Engineer: What is the target, and where does the binder sit?

Analyst: It is a PUB domain-containing protein from Chlamydomonadales. An 81-residue helical minibinder lies against a site made of helices and neighboring loops. Every structure and outcome here is a computational prediction, and none comes from an assay.

Engineer: The target sequence is: MGYGGYVSAKLPPAKPSEVEAAVQAVKSMEAVEMIHKLVYNCAVQPKEDKYRKVRLANPKVKAILGDTPGAVDAMTALGWSLEEADGEPVLVVPAGKFLNMQQVRVVEAARDKLAKELKDAQRHNNASSLLA

The starting binder is: SEEEKEIEEIEKLMKNLGKDDKKQFSFFLDAIRDGEDLEAVMEHFEDEYQYFLEVNGGDEEKRRIYEILGRLFKRKLRKQQ

What does the binder change E48K do?

Analyst: Binder Glu48, in helix 3, rests against target Asn100 and Met101 and hydrogen-bonds to the Met101 backbone. The mutant ranks far lower than the start, which remains the incumbent, our best design so far. No reliable pose emerges, probably because lysine cannot accept that hydrogen bond.

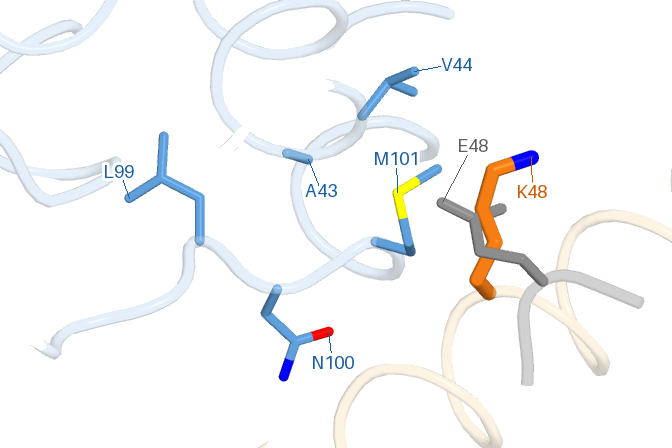
E48K is shown near target Asn100 and Met101, with the old side chain gray, the new one orange and target residues blue. Only one of the repeated predictions is pictured each time, with dashes for its possible hydrogen bonds; the description keeps to bonds found in a majority of the models.

Engineer: What about D20Q, D30N, E48V and Y51K together?

Analyst: In helix 2, binder Asp20 hydrogen-bonds to target Tyr40, and binder Asp30 pairs with target Lys47. Binder Glu48 holds its backbone bond, while binder Tyr51 meets target Met101, Gln102 and Arg105. This mutant greatly underperforms in silico. It has no dependable placement, and no single change can be blamed.

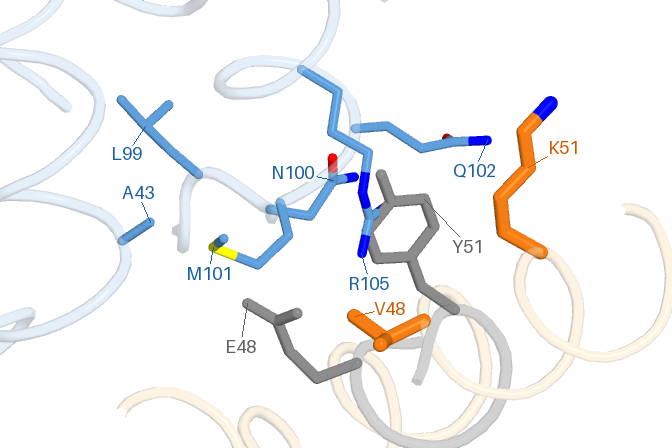
Y51K and E48V appear beside target Met101, Gln102 and Arg105.

Engineer: And D20E alone?

Analyst: Binder Asp20 touches target Val44 as well as Tyr40. The mutant ranks far higher and becomes the incumbent. Binder Glu20 lies against target Tyr40 and Met101 and forms a salt bridge with Arg105, suggesting that the extra methylene brings the charge within reach.

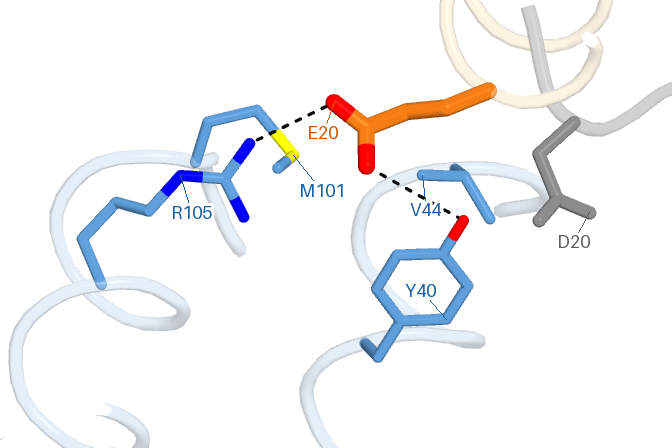
D20E is shown with target Tyr40, Val44, Met101 and Arg105.

Engineer: How do K23F, Q24A, A40V and E48D fare?

Analyst: Binder Lys23 and Gln24 touch target Val44, binder Gln24 and Glu48 meet target Met101, and binder Ala40 grazes target Gly96 and Phe98. The combination is predicted to be very harmful. Its pose is uncertain. Shortening the acid at 48 may break the backbone bond, but that change is not isolated.

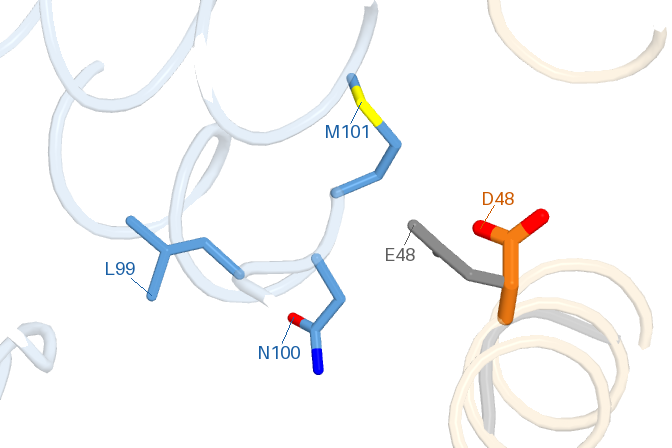
E48D is overlaid on the earlier pose near target Leu99, Asn100 and Met101.

Engineer: What happens with V41A?

Analyst: Binder Val41, in helix 3, leans on target Phe98. Alanine ranks far lower. The binder cannot be placed reliably, plausibly because the missing methyl groups leave a gap against the aromatic ring.

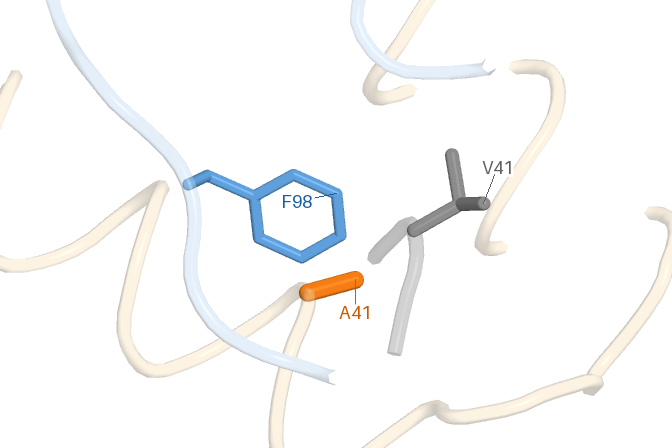
V41A appears next to target Phe98.

Engineer: And F27V?

Analyst: Binder Phe27, in helix 2, nestles against target Pro46, Lys47 and Phe98. The mutant underperforms severely in silico. No clear pose remains; valine is hydrophobic too, but probably too small to span this patch.

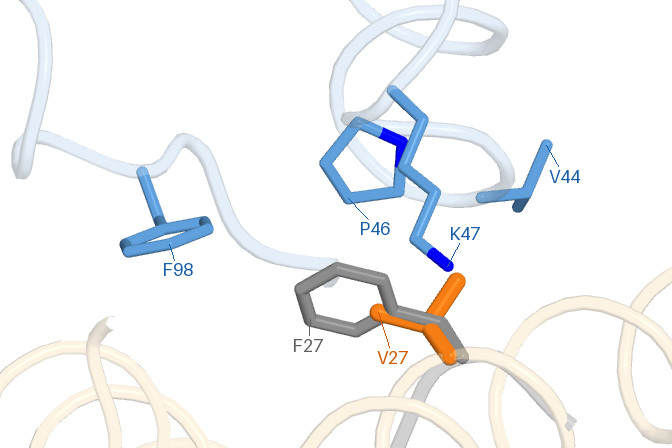
F27V is overlaid on the earlier pose beside target Pro46, Lys47 and Phe98.

Engineer: What does Q24L do?

Analyst: Binder Gln24, in helix 2, contacts target Val44 and Met101. The mutant outperforms the incumbent in silico and replaces it. Leucine only brushes target Ala43, Val44 and Met101, so tighter packing is not evident. A nonpolar side chain may simply suit these greasy neighbors better than an amide.

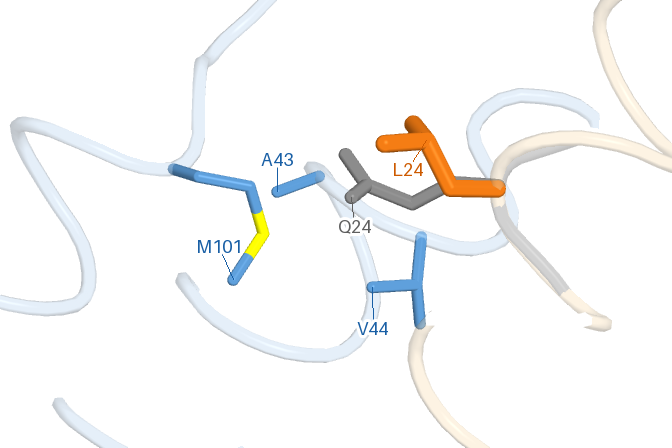
Q24L is shown with both binders superimposed near target Ala43, Val44 and Met101.

Engineer: How about A40Y?

Analyst: Binder Ala40, in helix 3, lightly touches target Gly96 and Phe98. Tyrosine here is predicted to be highly harmful. The complex has no trustworthy arrangement, perhaps because the ring finds no room against that target loop.

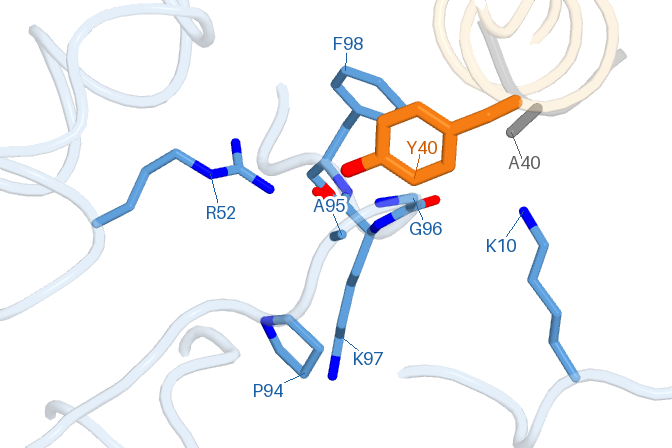
A40Y is overlaid on the earlier pose near target Gly96, Lys97 and Phe98.

Engineer: And A31D?

Analyst: Binder Ala31, in helix 2, has no lasting contact with the target. The mutant ranks lower. Aspartate makes none either, but a salt bridge between binder Asp34 and target Lys47 disappears. The new charge may disturb that acid one turn away.

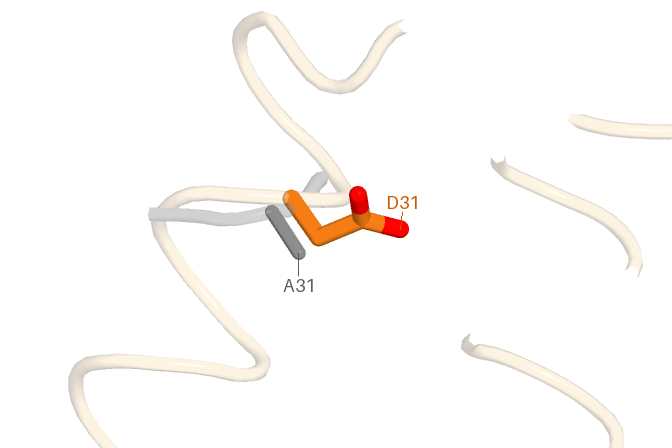
A31D is shown with no target residue close enough to draw.

Engineer: What comes of E20Y?

Analyst: Binder Glu20 touches target Tyr40 and Met101 and pairs with Arg105. Tyrosine ranks far lower. No convincing pose forms, which fits the loss of the salt bridge, though added bulk could also matter.

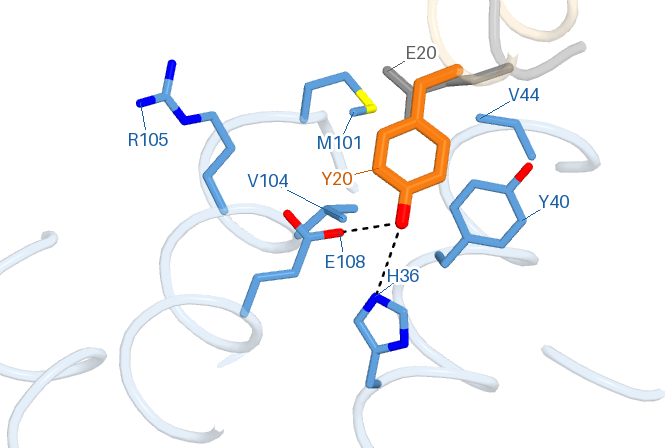
E20Y appears among target Tyr40, Met101 and Arg105.

Engineer: And K23E?

Analyst: Binder Lys23, in helix 2, lies against target Val44. The charge reversal underperforms by a wide margin in silico. Glutamate keeps that contact, so the contacts do not explain the drop; unfavorable electrostatics is one possibility.

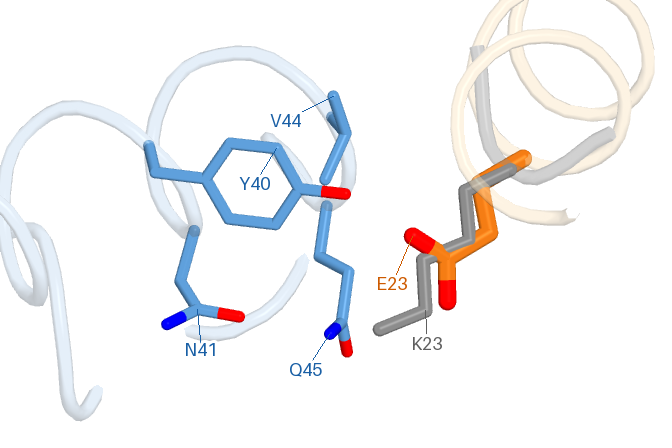
K23E is shown near target Val44 and Gln45.

Engineer: What about L29I, D47E, E54R and K74E?

Analyst: None of the original residues, spread over helices 2 to 4, touches the target consistently. The set is predicted to be helpful, and all four enter the incumbent. The pose shifts: binder Arg54 hydrogen-bonds to target Gln102, binder Glu74 meets target Tyr6, and binder Glu47 skims target Asn100. Binder Ile29 stays off the interface. A broader footprint may explain the gain, but no change earns individual credit.

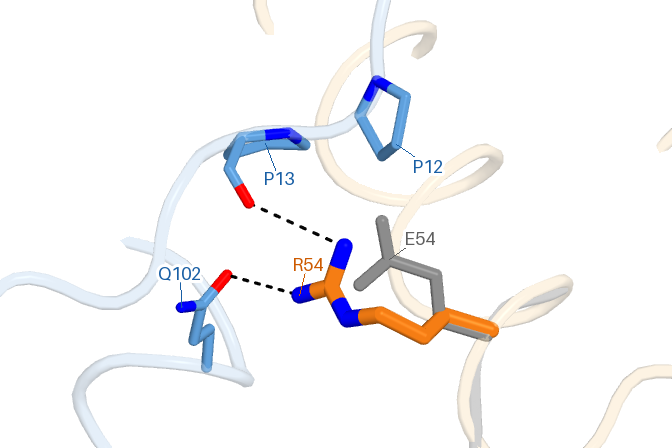
E54R is shown with both binders superimposed near target Pro12, Pro13 and Gln102.

Engineer: How does R71Q compare?

Analyst: Binder Arg71, in helix 4, rests on target Tyr3. The change is predicted to be harmless, ranking about level, and is not kept. Glutamine touches the same ring, so the charge seems dispensable.

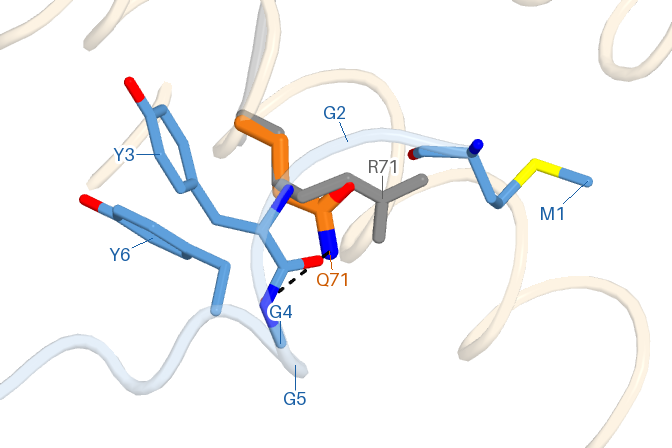
R71Q appears beside target Tyr3 and Tyr6.

Engineer: And E46R?

Analyst: Binder Glu46, in helix 3, hydrogen-bonds to target Tyr6 and also touches Lys10. The mutant ranks about the same, and the incumbent stays. Arginine holds no persistent contact, suggesting those interactions contribute little.

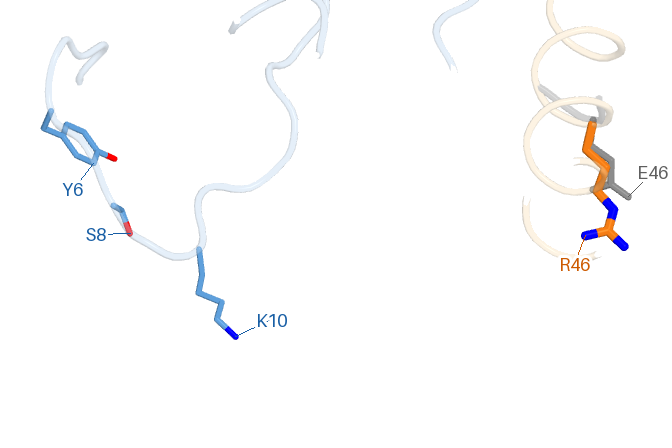
E46R is shown with target Tyr6, Ser8 and Lys10.

Engineer: What do E20N, L24E, E46I and E67L do together?

Analyst: Binder Glu20 pairs with target Arg105, binder Leu24 brushes the patch around target Val44, binder Glu46 bonds to target Tyr6, and binder Glu67 grazes target Tyr3. The mutant ranks far lower. Its placement is unresolved. Losing the salt bridge and putting charge beside nonpolar residues are plausible causes, but they cannot be separated.

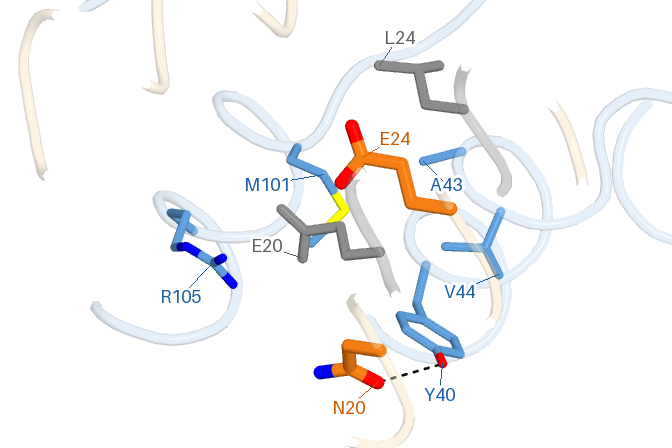
E20N and L24E appear near target Tyr40, Val44, Met101 and Arg105.

Engineer: What about E48H?

Analyst: Binder Glu48 still hydrogen-bonds to the backbone of target Met101. Histidine greatly underperforms in silico. No reliable pose results; a largely neutral ring probably substitutes poorly for the flexible, charged glutamate.

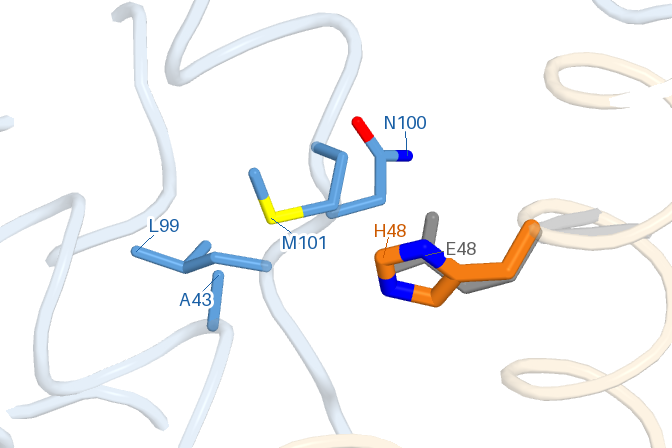
E48H is overlaid on the earlier pose beside target Asn100 and Met101.

Engineer: And E47D, Q50R, R54K and G70I?

Analyst: Binder Arg54 bonds to target Gln102. The others touch lightly: binder Glu47 at target Asn100, binder Gln50 at target Ser8 and Lys10, and binder Gly70 at target Tyr6. The set is predicted to be harmful. None of the replacements keeps a stable contact, so several small losses may add up.

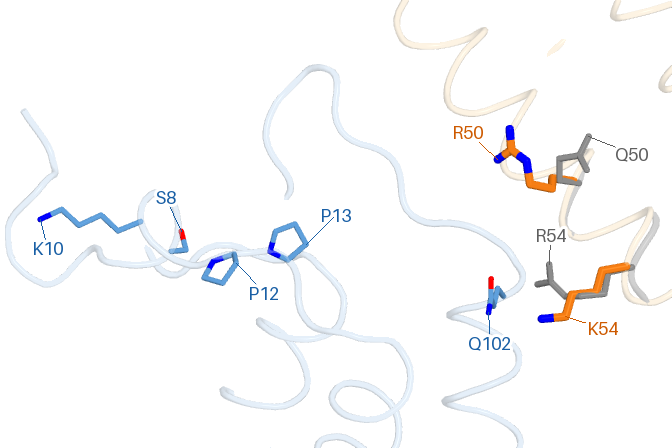
R54K and Q50R are shown near target Ser8, Lys10 and Gln102.

Engineer: How does E48F fare?

Analyst: Binder Glu48 sits against target Asn100 and Met101, making its backbone bond. Phenylalanine ranks far lower. The binder finds no definite position, suggesting that hydrophobic bulk cannot replace the hydrogen bond.

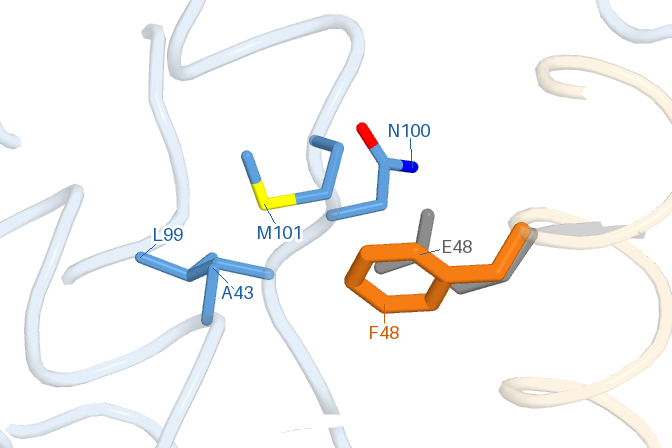
E48F is overlaid on the earlier pose near target Leu99, Asn100 and Met101.

Engineer: Which design is best overall?

Analyst: The incumbent carrying D20E, Q24L, L29I, D47E, E54R and K74E. It ranks far higher than the start, and its interface is predicted with confidence. Its sequence is: SEEEKEIEEIEKLMKNLGKEDKKLFSFFIDAIRDGEDLEAVMEHFEEEYQYFLRVNGGDEEKRRIYEILGRLFERKLRKQQ

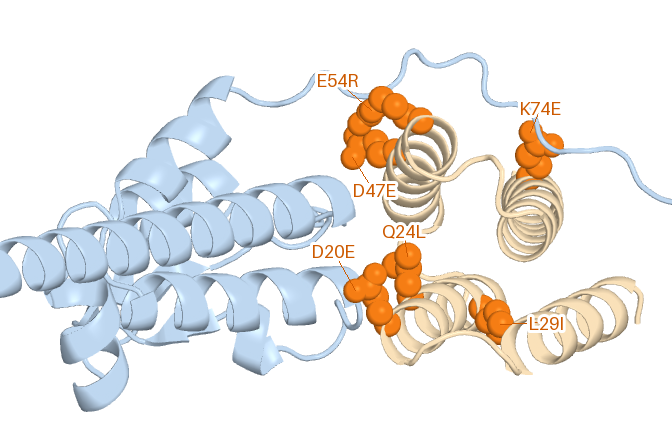
The final complex shows the target pale blue, the binder pale orange, and side chains that differ from the start as orange spheres.

Engineer: What does this target want from a binder?

Analyst: The predictions favor two binder glutamates: Glu48 to hydrogen-bond with the backbone of target Met101, and Glu20 to reach target Arg105. They also favor hydrophobic cover for target Phe98, supplied by a large aromatic at binder position 27 and valine at 41. On the binder, leucine suits 24, lysine is preferred to glutamate at 23, and small alanine to tyrosine at 40.

Added contacts with target Gln102 and Tyr6 may help, though that evidence comes from combined changes, while binder positions 46 and 71 each tolerate the replacement tried. The binder changes to avoid are replacing either key glutamate, shrinking 27 or 41, crowding 40, and placing an acid at 23 or 31.